# Designing a minibinder against a four helix bundle protein

The target is a four helix bundle protein from Bacteria candidate phyla.

Target sequence: MEVKYRAFYLSINIIKFLEKLSYKVSLKIISDQLIRCITSVGANIVEAKASSSKREFLNYFQISLKSANEAKYWLAMLRELLPEEGKNINVFIQELDEISRIIGTSVLTMKGKRSL

Starting binder sequence: DDDAAARGGAFFSRRARRLLLRFFRLFAKFEEGDHSEEIRRELEEIAERFRELAEDEIREAESEEEREGIRQFDEVMRPELRFMMEEIDAAAQ

Here is the predicted structure of the unmutated complex.
């Protein structure tokens, strides 16, 4: 599956998971931050693929990578506050790790530094 | 340096992550009913330390991309931390 579709479906799955959580201010704030950054991952992959220059492409992928790293942080915080959800949250983190590696490898390849 | 560029710049320092985790753990205890003055004071201290840390990390940053990332995160989180502190103050009344 192409990485943009992986990011899209990961976003949908995370949002559905978040909709099932009981209301607490702490969980709401974390959820809002997570939704913002997880949706940014996919959006910036799409923008990169639509770009017309190598510089523009790299910029969007770097934004996507930053957003993925931030999303992993918020997921880890949710795991800390909701240990009973740990297995579900770990599945999300693992998929995001794989997406991050794909994005990161593409950035290094475009810069000519991948082989080292 | 190349790895930093691949990641889109520095953002989440280990110190900032620890402070936020402590803040959210304590706030969760408050939400579970622990409205002690000790918890309120500790939350205020952490919020202030988070702001000071952001200023320190901006000063210590080696690139403008790193500084901008720290600023953007601080700008996002400062209103949220303020809102959470307002919830604590409202419960005291």
């Amino acid at each position: 599956m192409e990485v943009k579709y992986r990011a899209f479906y990961l976003s949908i799955n995370i949002i559905k998971f978040l909709e099932k959580l009981s209301y607490k201010v702490s969980l709401k704030i974390i959820s809002d931050q997570l939704i913002r950054c997880i949706t940014s991952v996919g959006a910036n992959i799409v923008e990169a693929k639509a770009s017309s220059s190598k510089r523009e492409f790299l910029n969007y992928f770097q934004i996507s990578l930053k957003s993925a790293n931030e999303a992993k942080y918020w997921l880890a915080m949710l795991r800390e506050l909701l240990p009973e959800e740990g297995k579900n949250i770990n599945v999300f983190i693992q998929e995001l790790d794989e997406i991050s590696r794909i994005i990161g490898t593409s950035v290094l390849t475009m810069k000519g530094k991948r082989s080292l | 340096d190349d790895d930093a560029a691949a990641r889109g710049g520095a953002f989440f320092s280990r110190r900032a992550r620890r402070l936020l985790l402590r803040f959210f753990r304590l706030f969760a205890k408050f939400e579970e009913g622990d409205h002690s003055e000790e918890i309120r004071r500790e939350l205020e201290e952490i919020a202030e330390r988070f702001r000071e840390l952001a200023e320190d990390e901006i000063r210590e940053a080696e690139s403008e991309e790193e500084r901008e990332g720290i600023r953007q995160f601080d700008e996002v989180m400062r209103p949220e931390l303020r809102f959470m502190m307002e919830e604590i103050d409202a419960a005291a009344q």

All structures and binding effects here are computed predictions, not measurements.

## A6S

The A6S variant is predicted to bind about as well as the starting design. Position 6, in the binder's first helix, makes no steady target contact as alanine or serine, so the added hydroxyl has no evident partner. The starting design remains the running best.

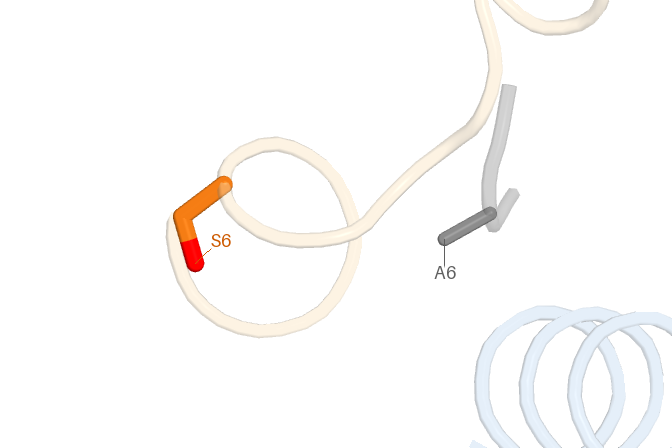
A6S, with the old side chain gray and the new one orange; target residues, blue in these close-ups, are too distant to be drawn here. These views use one predicted model apiece and draw its polar contacts as dashes; the text goes by what most predictions agree on, which may be fewer bonds.

## F24Y

In terms of predicted binding, F24Y makes the binder far inferior to the running best. Binder F24, in helix 2, nestles against target S26, I29, I30 and M77, and with tyrosine the model finds no reliable complex. This largely hydrophobic patch probably has neither room nor a partner for a hydroxyl. F24 stays.

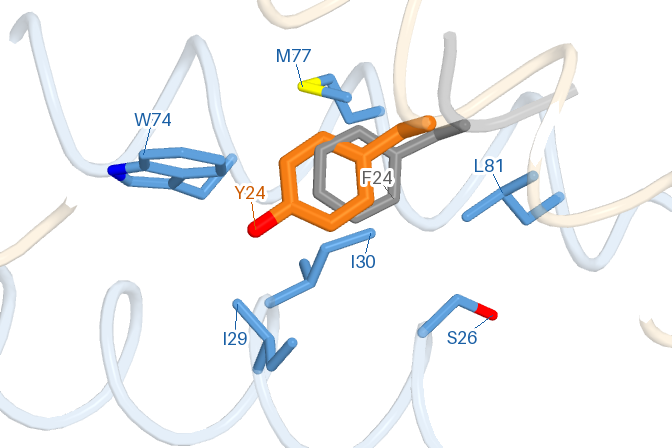
F24Y among target S26, I29, I30, W74, M77 and L81.

## A28W and E80Q

Our model suggests that A28W with E80Q hinders recognition of the target. In helix 2, binder A28 only grazes target L81, whereas tryptophan reaches target K24, L27, L81 and L82. In helix 4, binder position 80 touches target I29 before and after.

The binder also shifts, and its F24 trades target S26 for W74. The bulky ring may push it out of a better fit, though the two mutations cannot be separated. Both are dropped: more contact need not mean a better design.

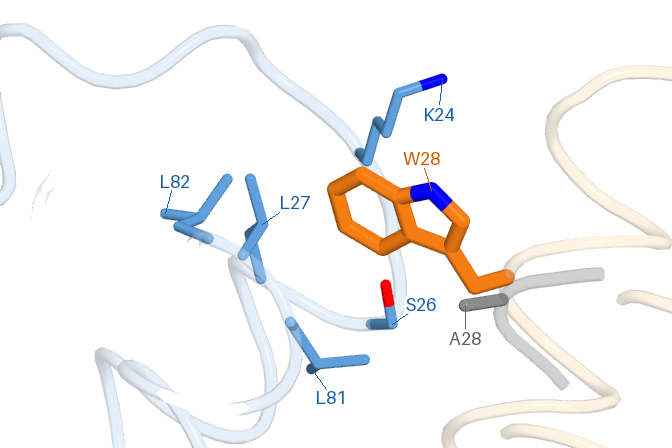
A28W beside target K24, S26, L27, L81 and L82.

## A5L and F11L

For A5L with F11L, the computed call is no real difference. Neither binder position has a steady contact beforehand. L5, in helix 1, now meets target L65 and G104 and hydrogen bonds through its backbone to target N69. L11, in the following loop, touches target E70 while binder F12 loses it. These contacts bring no net benefit, and neither mutation is kept.

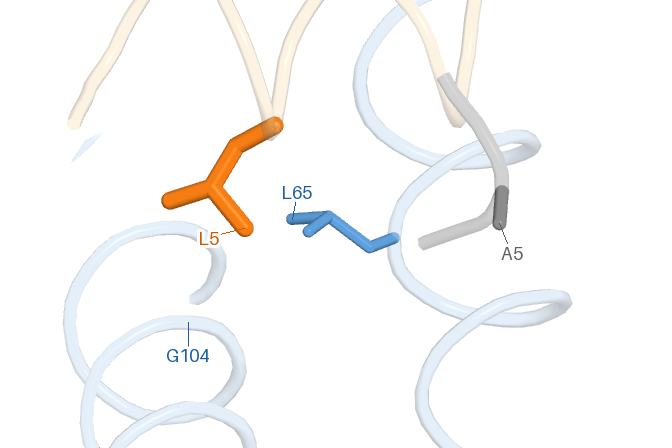
A5L near target L65 and G104.

## F12Q, L21I and E31R

When it comes to F12Q, L21I and E31R together, predicted binding gets much worse. In the running best, binder F12 rests on target E70 and Y73, and binder L21 on target E80. Binder E31, in helix 2, hydrogen bonds to target S26 and the backbone of V25 and S26.

The variant has no dependable pose. Arginine cannot accept hydrogen bonds as glutamate does, and it brings positive charge near target K24, but any of the three mutations could be responsible. All are discarded.

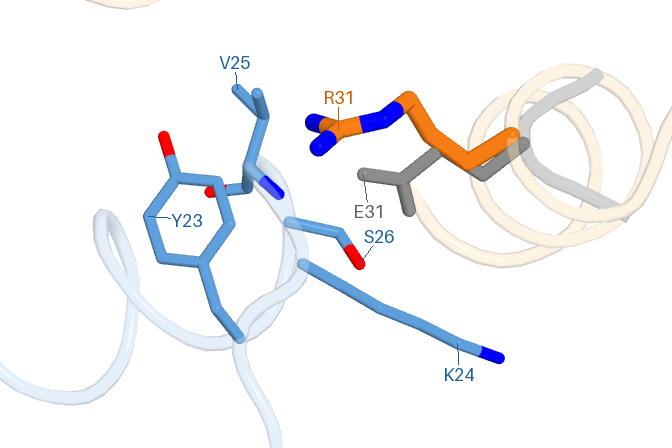
E31R, overlaid on the earlier pose, near target Y23, K24, V25 and S26.

## A5S, R25L and E31R

The predicted effect of A5S, R25L and E31R is strongly unfavorable, with no convincing placement on the target. Binder A5 has no steady contact to lose. R25L, however, removes helix 2's salt bridge to target E80, and E31R again removes the carboxylate facing target V25 and S26. Either loss could plausibly unseat the helix. The running best is unchanged.

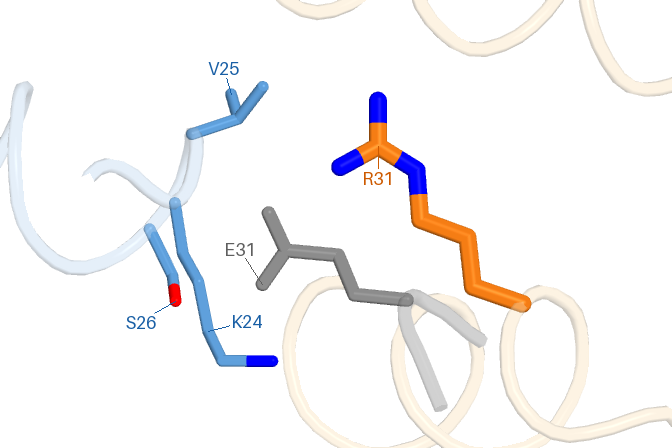
E31R beside target K24, V25 and S26.

## F24E

The F24E variant probably binds the target far worse. The model cannot settle on a complex once the binder's ring becomes a carboxylate. Burying charge against target I29, I30 and M77 would cost hydration with little in return, which likely compounds the loss of the ring. The mutation is rejected.

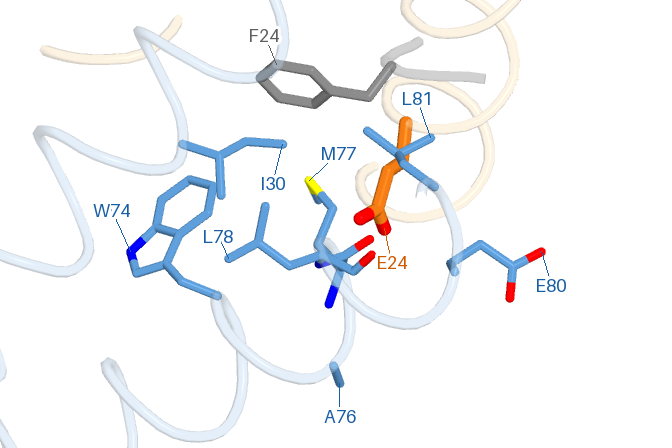
F24E, overlaid on the earlier pose, near target I30, W74, M77, E80 and L81.

## F24Q and E32D

In predicted binding, F24Q with E32D leaves the binder far behind the running best, without a trustworthy pose. Binder E32 only brushes target K24, and aspartate preserves its charge. Suspicion therefore falls on position 24, where even an uncharged polar side chain seems a poor match for the hydrophobic patch, although this variant does not isolate it. Neither mutation is retained.

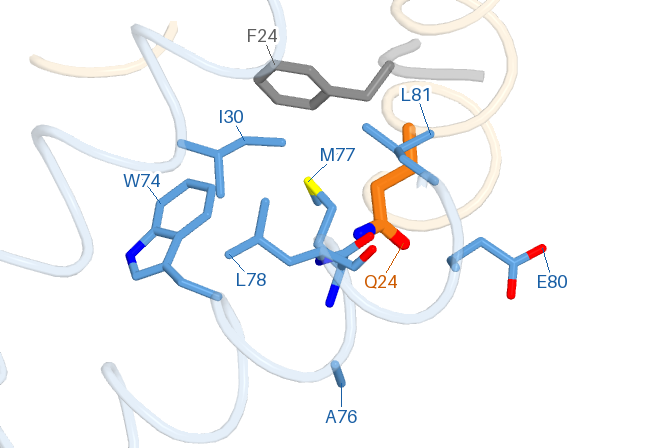
F24Q, overlaid on the earlier pose, near target I30, W74, M77, E80 and L81.

## F27W and E31L

The model suggests that F27W with E31L severely hinders recognition, and it offers no credible complex. Binder F27, in helix 2, lies against target V25, where tryptophan may be too bulky. Leucine at binder position 31 cannot make glutamate's hydrogen bonds to target V25 and S26. The blame cannot be divided, and both are set aside.

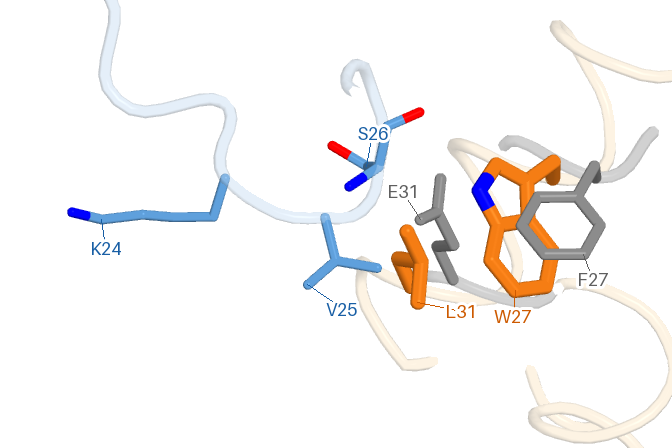
F27W and E31L beside target K24, V25 and S26.

## F24I

For F24I, the predicted verdict is much worse, again with no reliable pose. Isoleucine is hydrophobic, so greasiness alone is apparently not enough. Being shorter and branched near the backbone, it probably cannot span target S26, I29, I30 and M77 as a flat ring does. Taken together, the substitutions at binder position 24 suggest a need for both phenylalanine's shape and its nonpolar surface. F24 is kept.

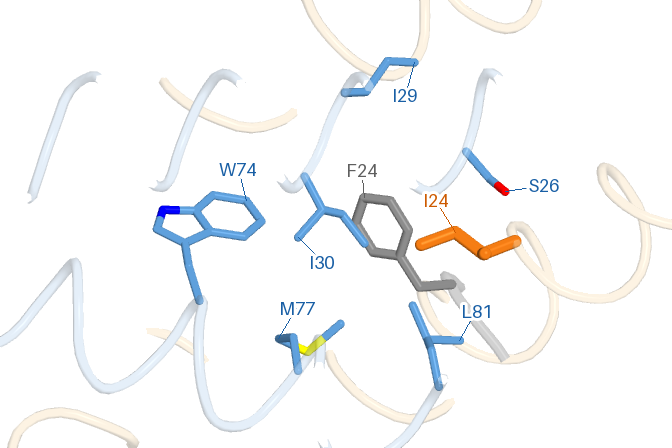
F24I among target S26, I29, I30, W74, M77 and L81.

## R17S and L21I

With R17S and L21I, modelled binding falls sharply, and the binder's placement becomes uncertain. In helix 2, R17 lies along target Y73 and L21 meets target E80. Serine is probably too short to cover the tyrosine, while isoleucine's branching may spoil the neighboring fit. Neither is tested alone, and neither is carried forward.

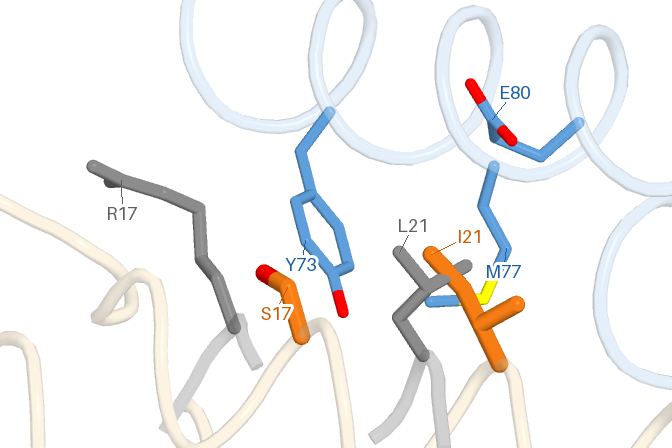
R17S and L21I near target Y73, M77 and E80.

## L21M

The computed effect of L21M is favorable for binding. Where binder L21 touches only target E80, methionine touches both M77 and E80, and its backbone hydrogen bonds to target Y73. The pose shifts, and binder L20 loses its contact with that tyrosine.

A flexible, unbranched side chain may let helix 2 settle more comfortably than leucine or isoleucine does. Reaching target M77 is unlikely to be the whole explanation, since leucine also reaches it in some earlier variants that bring no gain. This variant becomes the running best.

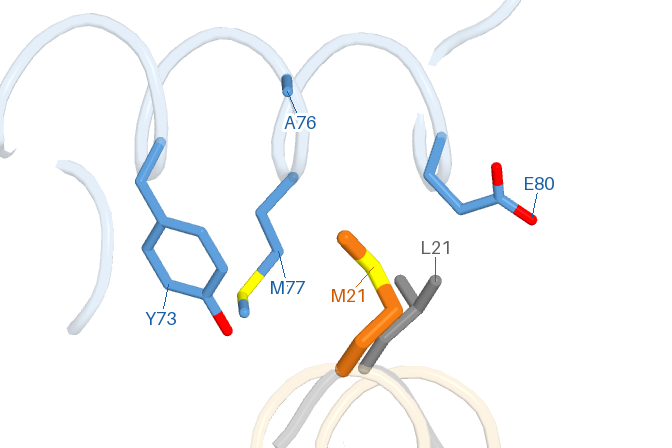
L21M beside target Y73, A76, M77 and E80.

## E65M

The E65M variant is expected to bind far worse than the new running best. In that design, binder E65 in helix 4 forms a salt bridge with target K66. Methionine cannot pair with the lysine, and no dependable complex emerges, suggesting that this charge pair helps hold helix 4 in place. E65 stays.

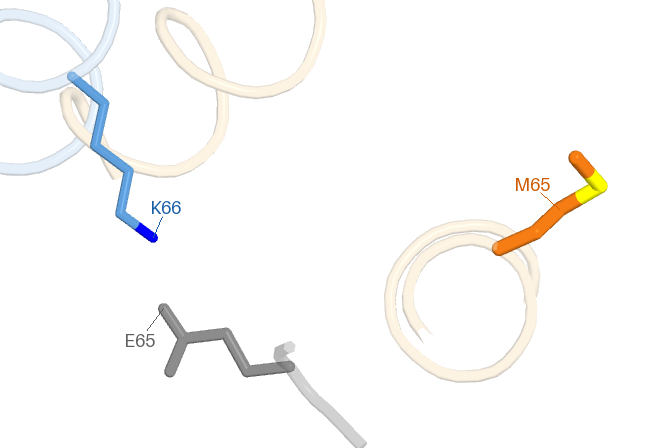
E65M, overlaid on the earlier pose, near target K66.

## G69D and V76N

In terms of predicted binding, G69D with V76N makes the binder superior to the running best. Both sit in helix 4. Binder G69 has no steady contact, but aspartate forms a salt bridge with target K66. Binder V76 only skims target Q33 and R36, whereas asparagine hydrogen bonds to Q33.

Elsewhere, binder L20 regains target Y73 and binder F24 adds target W74. Matching polar target residues with polar partners plausibly helps, though neither mutation can claim the credit alone. Both are carried forward.

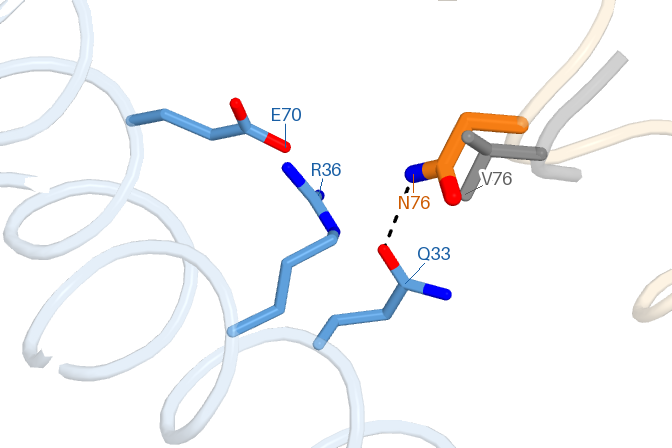
V76N near target Q33, R36 and E70.

## G9P, R17Q and E32N

Our model suggests that G9P, R17Q and E32N together enhance recognition. Binder G9, in the loop after helix 1, has no steady contact, while proline meets target Q62 and K66 and hydrogen bonds through its backbone to target N69. Binder Q17 preserves arginine's contact and backbone hydrogen bond with target Y73. Binder N32, like E32, only brushes target K24.

Helix 1 also engages, with A6 against target G104 and L108 and R7's backbone bonded to target N69. Binder E65 loses its salt bridge to target K66, so that pair appears dispensable with D69 present. Proline may stiffen the loop in a useful shape, but its effect is not isolated. All three mutations join the running best.

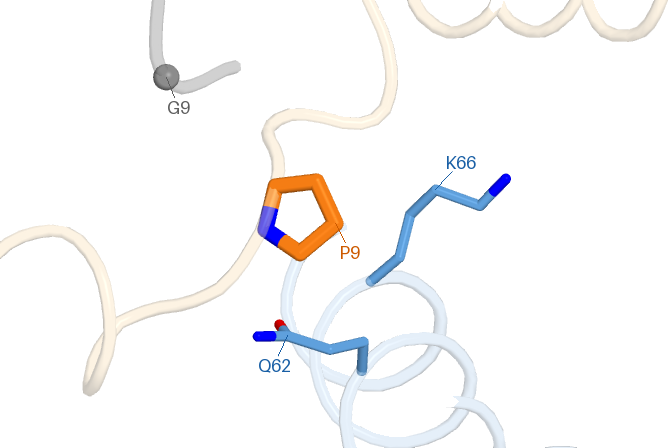
G9P beside target Q62 and K66.

## A4L and F27V

For A4L with F27V, the computed call is far worse. Binder position 4 has no steady contact either way, and the smaller V27 still touches target V25 and S26. However, the pose shifts: binder A6 loses target G104 and L108, binder P9 loses its hydrogen bond to target N69, and binder E80 approaches the like-charged target D32. Losing the ring may let the binder slip, though the local contacts do not establish this. Both mutations are dropped.

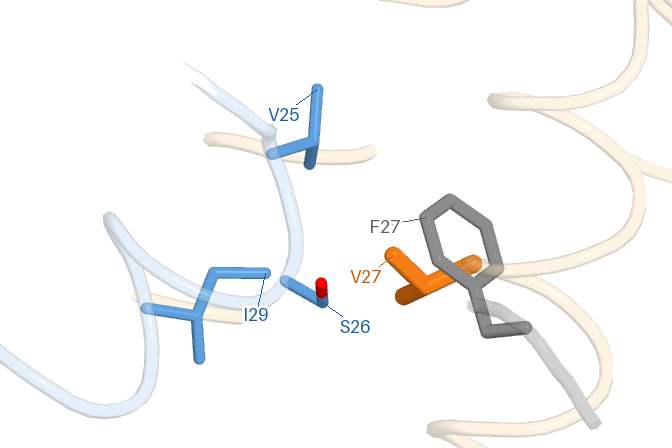
F27V near target V25, S26 and I29.

## What this target wants from a binder

The best design overall carries G9P, R17Q, L21M, E32N, G69D and V76N. It is predicted to bind far better than the starting design, with a confidently modelled interface.

Final binder sequence: DDDAAARGPAFFSRRAQRLLMRFFRLFAKFENGDHSEEIRRELEEIAERFRELAEDEIREAESEEEREDIRQFDENMRPELRFMMEEIDAAAQ

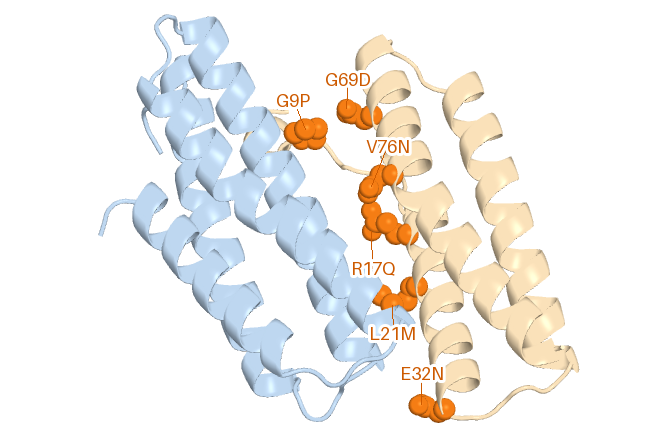
The final complex, with the target pale blue, the binder pale orange and the side chains that differ from the start as orange spheres.

The predictions favor an interface built around binder helix 2. The clearest requirement is phenylalanine at position 24, against target I29, I30, W74 and M77. Flexible M21 suits target M77 and E80, and a reasonably long side chain at position 17 lies along target Y73. F27 against target V25, E31 bonded to target V25 and S26, and R25 paired with target E80 all appear worth keeping, though they are only changed in combinations.

Around this core, the predictions favor polar partners on helix 4: an acidic side chain for target K66, supplied by D69 in the final design, and N76 for target Q33. They also favor the combination containing P9, in which the binder's loop and first helix meet target N69, G104 and L108.

They argue against polar, charged or branched replacements for binder F24, removing the carboxylate at binder position 31, leaving target K66 without an acidic partner, and adding bulk merely to gain contacts.